# Two Helices on a HepT-like Domain: Reading an Interface One Mutation at a Time

The target is a HepT-like domain-containing protein from bacteria, and the binder is a 90-residue minibinder. All the structures here are computer models, and every shift in binding is a prediction, not a laboratory result.

Target sequence: MYHKAILNKVEFEIEQVDKLLNKYEDLIKRCEEKEPELVELTALASVLHSFYNGIENIFLVIAKGIDGEKPNGSNWHKELLVQMRESNDKRKEIISKDSKEKIKDYLGFRHFYRHSYSFYLDWKEMKDLVLSLLDVWNQIKAELNDFANSLK

Starting design: MNLEDVEKLAKKIVKYLEEIKEKMHEVEKSDDEDSEEKLEKLDDKMDQLMELMLGLFEIFEEGKKNGGKITKESEKEVKKLEEMMDKIMN

The predicted pose of the binder on its target:
Amino acid sequence: MYHKAILNKVEFEIEQVDKLLNKYEDLIKRCEEKEPELVELTALASVLHSFYNGIENIFLVIAKGIDGEKPNGSNWHKELLVQMRESNDKRKEIISKDSKEKIKDYLGFRHFYRHSYSFYLDWKEMKDLVLSLLDVWNQIKAELNDFANSLK
Amino acid sequence: MNLEDVEKLAKKIVKYLEEIKEKMHEVEKSDDEDSEEKLEKLDDKMDQLMELMLGLFEIFEEGKKNGGKITKESEKEVKKLEEMMDKIMN
């Protein structure tokens, strides 16, 4: 198994995202029925931020460890997603087109608070991301597991 | 210590996040050669503050389950979190 060490690192990063979302699952599900109060809303913003960072870490492990290169430049976050959509002679695509589009929404949230005029914790802007989070992760995790199995 | 004290600390983190965001806008306007490096450092500070917010949430949830009372163990953790956030900003 040529990629065993890299796949172990991918599995570790998947476990970190699992632990994050399992820990805050009750908070996420409460928001289906009741708008979060301030402390809850700030925690949810942190969960959304950490979720995207966890996904990106998984992709960086793959890019560096299997592809041997990662994007660099002003648009590298988006270019990494494009790289994970493409196949090459070493591996198949990592994520589906649908998953890429969903991940872009979480990247957009991360970039929004960096580039807007003020830091706003606005439930209306966060609601769809929070309520879709567990389903989006389950889809991505299934695709990542498929990918890992293809290299065994 | 009570839930109101934990909530005030959460508001303090939000204020720090707003300060970092204002600095990011200033750096973007400057177009200095090292602006990308400065933005990465500011983004790292935001990441760290976000992690501390999760720690506060856990303490807040524990306090809600304990009739609004924060244990001595959690009071130590809150003080540690406050020291960490102030250090991040310096």

The starting design lays two helices against the target. On helix 1, the binder's Lys11 and Leu17 rest on the target's Leu38 and Phe119, while Lys21 and His25 reach the stretch from Tyr113 to Ser118. On helix 2, the middle is mostly greasy: the binder's Met50, Met53, Leu54 and Phe57 cover target residues such as Tyr24, Thr42, Ala43 and Ser46. Charged residues flank that center. The binder's Asp43 pairs with the target's Arg110 at one end, and Glu58, Glu61 and Lys64 pair with the target's Lys23, Arg30 and Glu40 at the other.

In each trial, mutations are made to the current lead, the best design so far, and the result is compared with it.

## K64R

The first trial changes Lys64, near the end of the binder's helix 2. This lysine forms a salt bridge with the target's Glu40, though it also sits close to Arg30, which has the same charge. Arginine keeps the positive charge on a larger head group.

The thing to know about K64R is that it is predicted to leave the interaction with the target alone. The starting design stays the current lead. Arg64 keeps the bridge to Glu40 and adds one to the target's Glu37, but it is still close to Arg30. The likely reason for the tie is that the charge, which matters most here, has not changed.

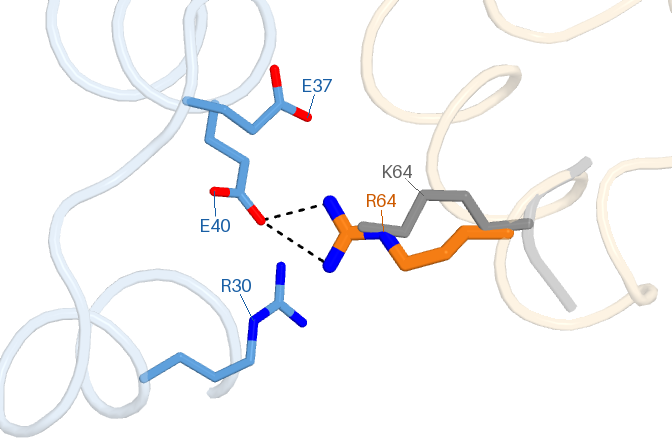
K64R in close-up, with the old side chain in gray, the new one in orange, and the target's Arg30, Glu37 and Glu40 in blue. Dashes in these pictures mark polar contacts in a single prediction; the discussion ignores those that don't recur across predictions.

## V14I

Val14 is on helix 1 of the binder, facing the target's Thr42, Phe119 and Leu121 but making only slight contact with them. Isoleucine is also nonpolar, and one carbon larger.

Of the two, the current lead and the V14I variant, the better predicted binder of the target is the variant, which becomes the new lead. Ile14 now rests firmly on the target's Thr42 and Leu121. Its extra bulk probably fills space that valine left loosely occupied.

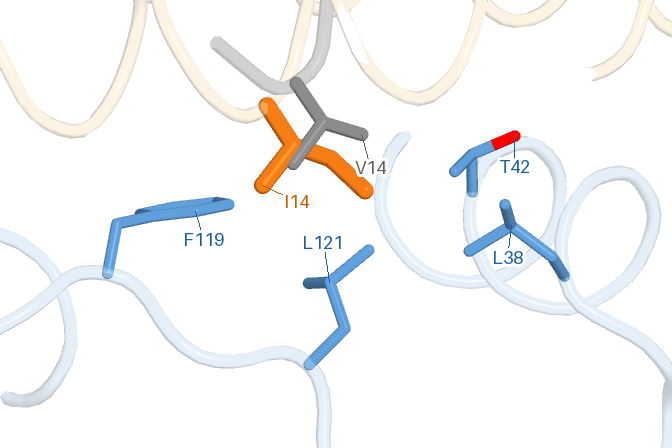
V14I in close-up, with the target's Leu38, Thr42, Phe119 and Leu121.

## D43Q

Asp43 sits near the start of the binder's helix 2, where it forms a salt bridge with the target's Arg110. Glutamine is polar but carries no charge.

The D43Q variant is predicted to bind the target worse, so the current lead stands. Gln43 still lies against Arg110, but the salt bridge is gone. Losing a negative charge beside an arginine is the plainest explanation. Two contacts elsewhere also disappear, from the binder's Ile14 to Leu121 and from its Met50 to Ala45.

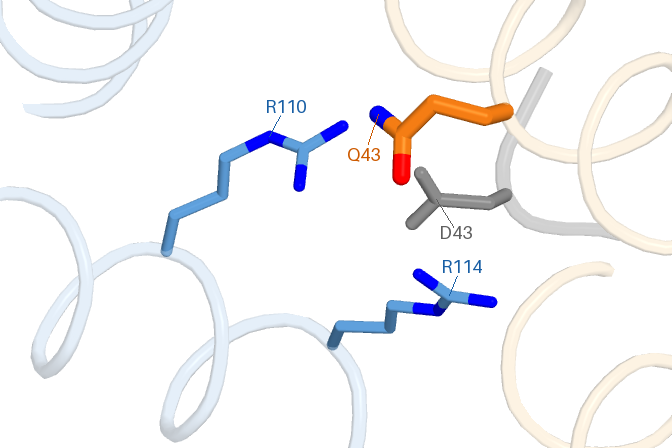
D43Q in close-up, with the target's Arg110 and Arg114.

## D43E and L54Y

This trial makes two mutations on helix 2. D43E keeps the negative charge of Asp43 on a longer side chain. L54Y replaces a leucine that packs against the target's Tyr24, Ala43 and Ser46 with a large aromatic residue that can also form hydrogen bonds.

As far as binding the target goes, the pair is predicted to be neutral, and the current lead is kept. Glu43 pairs with the target's Arg114 instead of Arg110. Tyr54 touches Leu20, Tyr24, Ser46 and Val47, and its side chain hydrogen-bonds to Ser50 and to the backbone of Ser46 and Val47. The contacts do not show why these additions bring no gain, and with two mutations together, one could be masking the other.

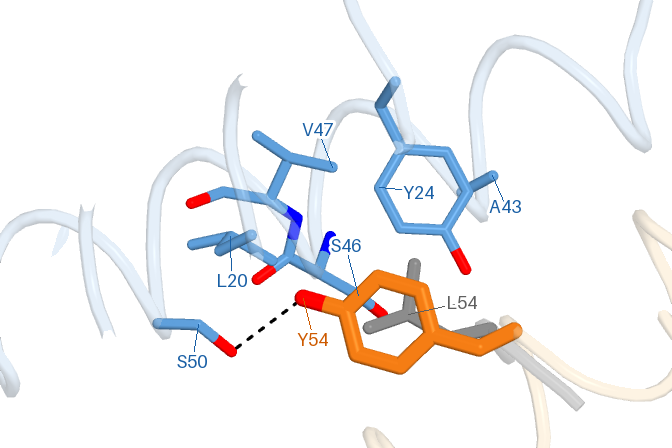
L54Y in close-up, with the target's Leu20, Tyr24, Ala43, Ser46, Val47 and Ser50.

## I14E

This trial returns to position 14 on helix 1, where the lead's Ile14 packs against the target's Thr42 and Leu121. Glutamate puts a negative charge there.

Given I14E, the model would expect binding that is diminished, and the isoleucine stays. Glu14 still touches Thr42 but no longer packs on Leu121. A charged side chain probably suits this largely nonpolar spot poorly, which agrees with the predicted gain from valine to isoleucine.

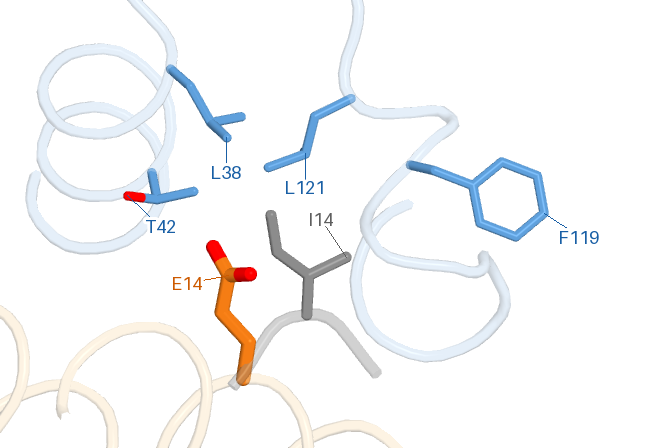
I14E in close-up, with the target's Leu38, Thr42, Phe119 and Leu121.

## L39F and E61V

Two distant positions change together. Leu39, at the start of the binder's helix 2, makes only glancing contact with the target's Arg114. Glu61, near the helix's other end, forms a salt bridge with the target's Arg30, although the like-charged Glu40 is also close.

The thing to know about this pair is that it is predicted to weaken the interaction with the target, so neither mutation is carried forward. Phe39 gains contact with the target's His115, while Val61 has no steady contact at all. The bridge between the binder's Lys64 and Glu40 is lost too. The missing charge at position 61 is a reasonable suspect, but this trial cannot separate the two mutations.

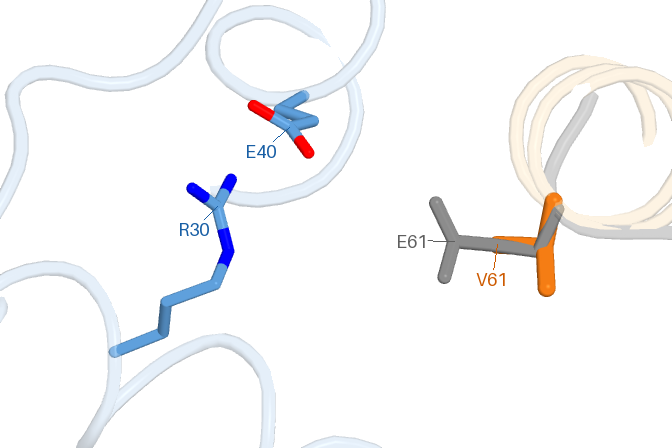
E61V in close-up, with the target's Arg30 and Glu40.

## K64M

Lys64 of the binder comes up again, still bridging to the target's Glu40 with Arg30 nearby. Methionine is of similar length but has no charge.

Of the two, the current lead and the K64M variant, the better predicted binder of the target is the current lead. Met64 makes no steady contact with the target. Since arginine was predicted to be an even trade here, the positive charge, more than the length of the side chain, appears to be what counts.

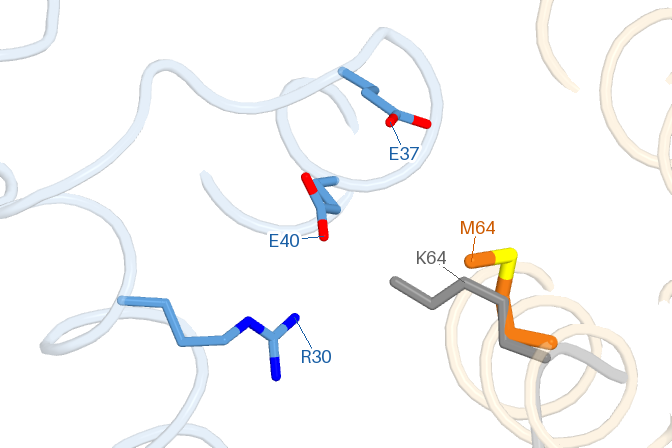
K64M in close-up, with the target's Arg30, Glu37 and Glu40.

## E61Y

Now Glu61 changes alone. It pairs with the target's Arg30, and tyrosine would replace its charge with a bulky aromatic ring.

The E61Y variant is predicted to bind the target worse, and the current lead holds. Tyr61 finds no steady partner on the target. The lost salt bridge with Arg30 is the likely cause, and it adds weight to the suspicion about E61V.

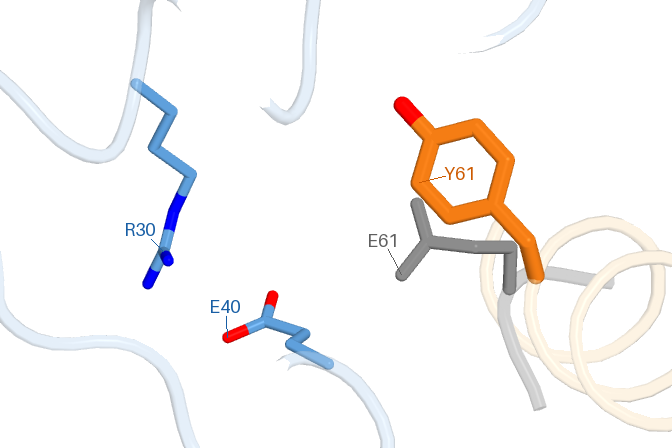
E61Y in close-up, with the target's Arg30 and Glu40.

## K21L

Lys21 is on helix 1 of the binder and is busy. Its side chain hydrogen-bonds to Ser116 and to the backbone of the target's Tyr113, Ser116 and Ser118, and it packs along Tyr113, Arg114 and Phe119. Leucine can form none of those hydrogen bonds.

As far as binding the target goes, K21L is predicted to be highly beneficial, a large step up, and it becomes the new lead. Leu21 keeps its packing on Tyr113, Arg114 and Phe119. Nearby, the binder's Glu28 now forms a salt bridge with Arg114, and its Glu18 hydrogen-bonds to Ser118. A nonpolar side chain probably suits the two aromatic residues better than a charged one, enough to outweigh the lost hydrogen bonds.

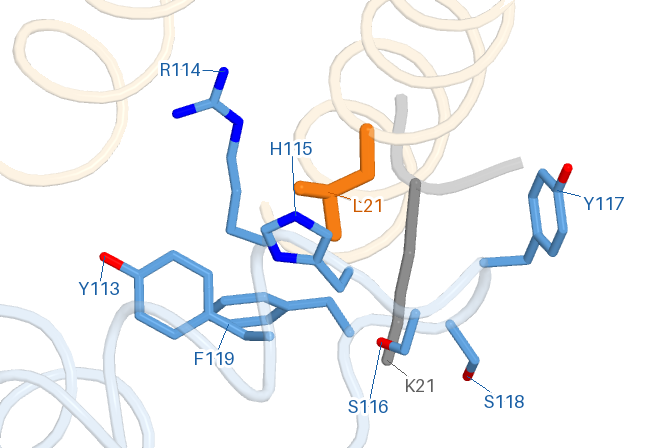
K21L in close-up, with the target's Tyr113, Arg114, His115, Ser116, Tyr117, Ser118 and Phe119.

## E28D

Glu28, further along helix 1, holds that salt bridge with the target's Arg114. Aspartate has the same charge on a side chain one carbon shorter.

Given E28D, the model would expect binding that is essentially unaltered, and the lead keeps its glutamate. Asp28 makes no steady contact, probably because it is too short. The bridge therefore seems to add little to the prediction.

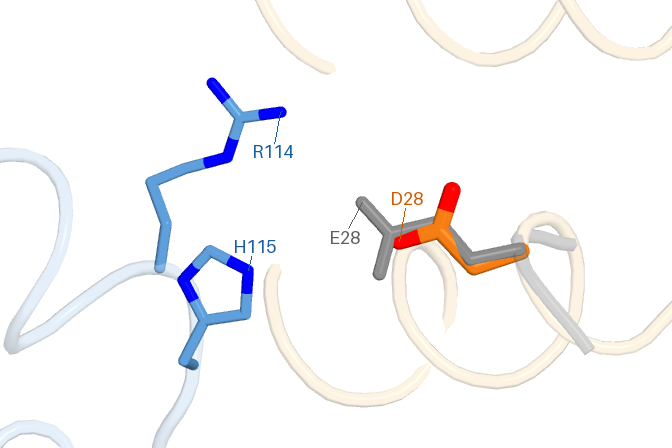
E28D in close-up, with the target's Arg114 and His115.

## M50Q

Met50 lies mid-helix 2 in the binder. Its side chain packs on the target's Ser46, His49 and Phe119, and its backbone hydrogen-bonds to Ser46. Glutamine is similar in length but polar.

The thing to know about M50Q is that it is predicted to weaken the interaction with the target, so methionine remains. Gln50 still touches Ser46 and His49 but loses Phe119 and the backbone hydrogen bond. A polar side chain is probably a poor match for that aromatic ring.

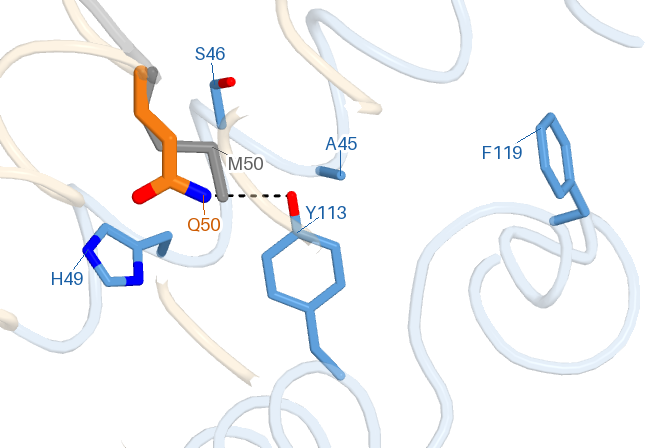
M50Q in close-up, with the target's Ala45, Ser46, His49, Tyr113 and Phe119.

## M24I and M50F

Two methionines change together. Met24, on helix 1, packs on the target's Arg114, and Met50 has the contacts just described. Isoleucine is a branched nonpolar residue, and phenylalanine is a larger, aromatic one.

Of the two, the current lead and the double variant, the better predicted binder of the target is the variant, and both mutations enter the new lead. Ile24 still packs on Arg114. Phe50 keeps all of Met50's contacts and adds the target's Tyr113. That extra aromatic contact may help, but the trial does not show how the gain divides between the two.

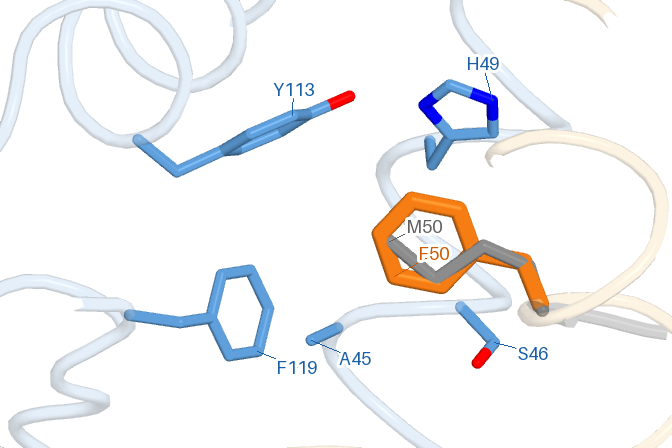
M50F in close-up, with the target's Ala45, Ser46, His49, Tyr113 and Phe119.

## H25A and E26D

These neighbors are on helix 1 of the binder. The side chain of His25 packs on the target's Arg114 and His115 and hydrogen-bonds to the backbone of Arg114. Glu26 has no steady contact.

The double variant is predicted to bind the target about as well, and the current lead is unchanged. Neither Ala25 nor Asp26 touches the target steadily. The histidine's contacts, though numerous, probably contribute little.

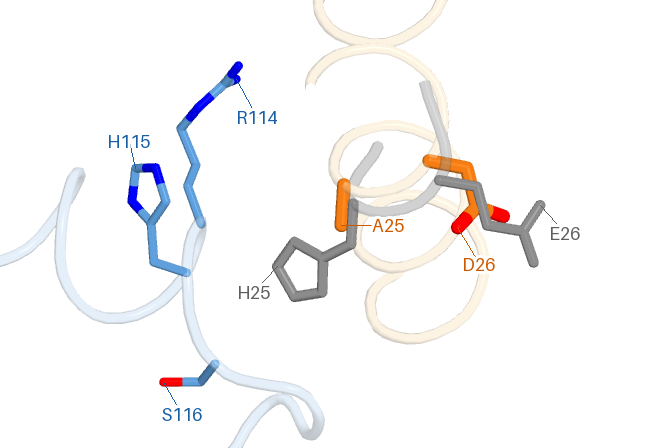
H25A and E26D in close-up, with the target's Arg114, His115 and Ser116.

## E7Y and F50M

Glu7, early in helix 1, touches the target's Val39 but sits near the like-charged Glu37. E7Y removes that charge, while F50M restores the methionine at position 50 in place of a phenylalanine packed on Ser46, His49, Tyr113 and Phe119.

As far as binding the target goes, this pair is predicted to be detrimental, and the lead stays as it is. Tyr7 packs on the target's Leu38 and Val39. Met50 touches the same four residues as Phe50 but loses the backbone hydrogen bond to Ser46. Giving up the aromatic ring may be the cost, though E7Y could share the blame.

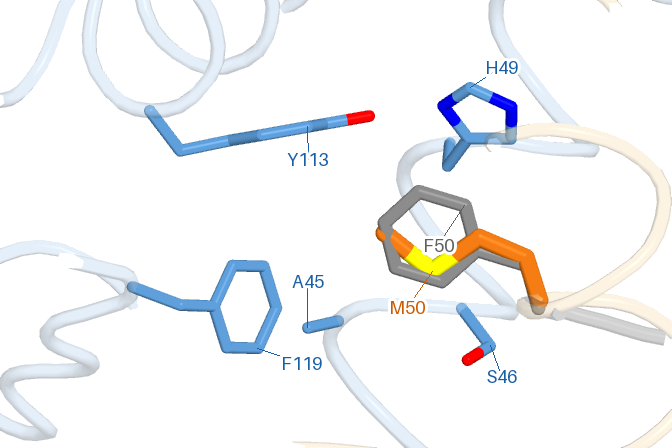
F50M, made alongside E7Y, in close-up, with the target's Ala45, Ser46, His49, Tyr113 and Phe119.

## E18K and F50M

F50M returns with a different partner. Glu18, on helix 1, packs on the target's Ser118 and Phe119, and its side chain hydrogen-bonds to the backbone of Phe119. E18K reverses its charge.

Given these two mutations, the model would expect binding that is diminished, and neither is kept. Lys18 holds on to Phe119 but loses Ser118 and the hydrogen bond. Met50 keeps its backbone hydrogen bond this time but no longer reaches Phe119. Both trials containing F50M point the same way, which hints that phenylalanine is preferred without proving it.

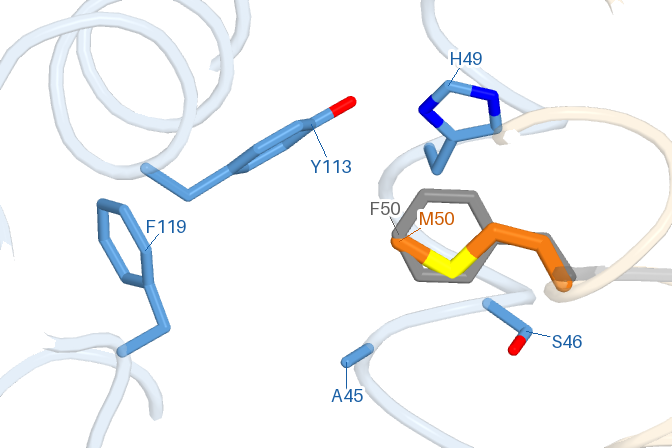
F50M, made alongside E18K, in close-up, with the target's Ala45, Ser46, His49, Tyr113 and Phe119.

## G55Q

Gly55 is on helix 2 of the binder and has no steady contact with the target. Glutamine adds a long polar side chain.

The thing to know about G55Q is that it is predicted to leave the interaction with the target alone, so glycine stays. Gln55 does not touch the target either, which probably explains the tie.

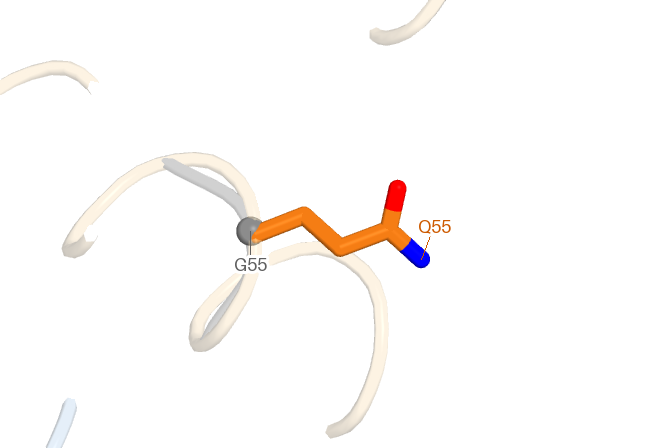
G55Q in close-up, with no target residue near enough to appear.

## The best design

The best design overall is the lead that came out of the M24I and M50F trial. It carries V14I, K21L, M24I and M50F, and it is predicted to bind far better than the starting design.

Final design: MNLEDVEKLAKKIIKYLEEILEKIHEVEKSDDEDSEEKLEKLDDKMDQLFELMLGLFEIFEEGKKNGGKITKESEKEVKKLEEMMDKIMN

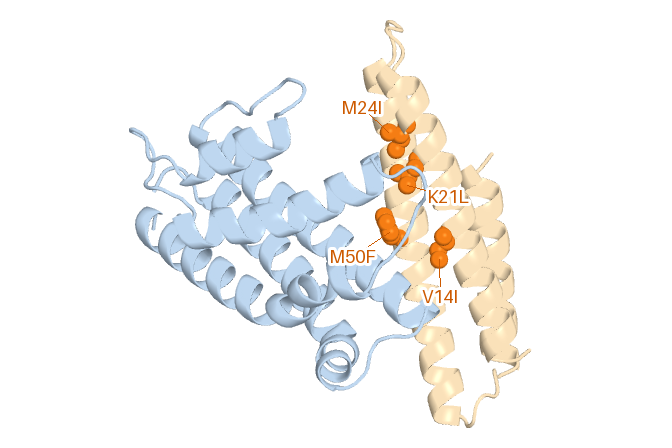
The whole final complex, with the target in pale blue, the binder in pale orange, and the side chains that differ from the start as orange spheres.

## What this target wants from a binder

The predictions favor a greasy center with matched charges around it. On helix 1, position 21 wants a nonpolar side chain against the target's Tyr113 and Phe119; leucine there gives the largest predicted gain. Position 14 wants a nonpolar residue with some bulk, isoleucine over valine, and a negative charge is best avoided. On helix 2, position 50 favors a large nonpolar side chain and disfavors glutamine. Phenylalanine looks better than methionine, but it was only ever tested alongside other mutations.

At the edges, charge matters more than shape. Position 61 should stay negative to face the target's Arg30, and position 64 should stay positive to face Glu40, with lysine and arginine about equal. Position 43 should not lose its negative charge near Arg110 and Arg114; glutamate may serve as well as aspartate, though it was tried only together with L54Y.

Other positions look forgiving. E28D alone, and H25A with E26D, give up contacts at no predicted cost, and G55Q has none to lose. The broader lesson is that counting contacts is not enough: the predictions favor replacing a well-connected lysine with a plain leucine, because what matters is how well a side chain suits the surface it faces.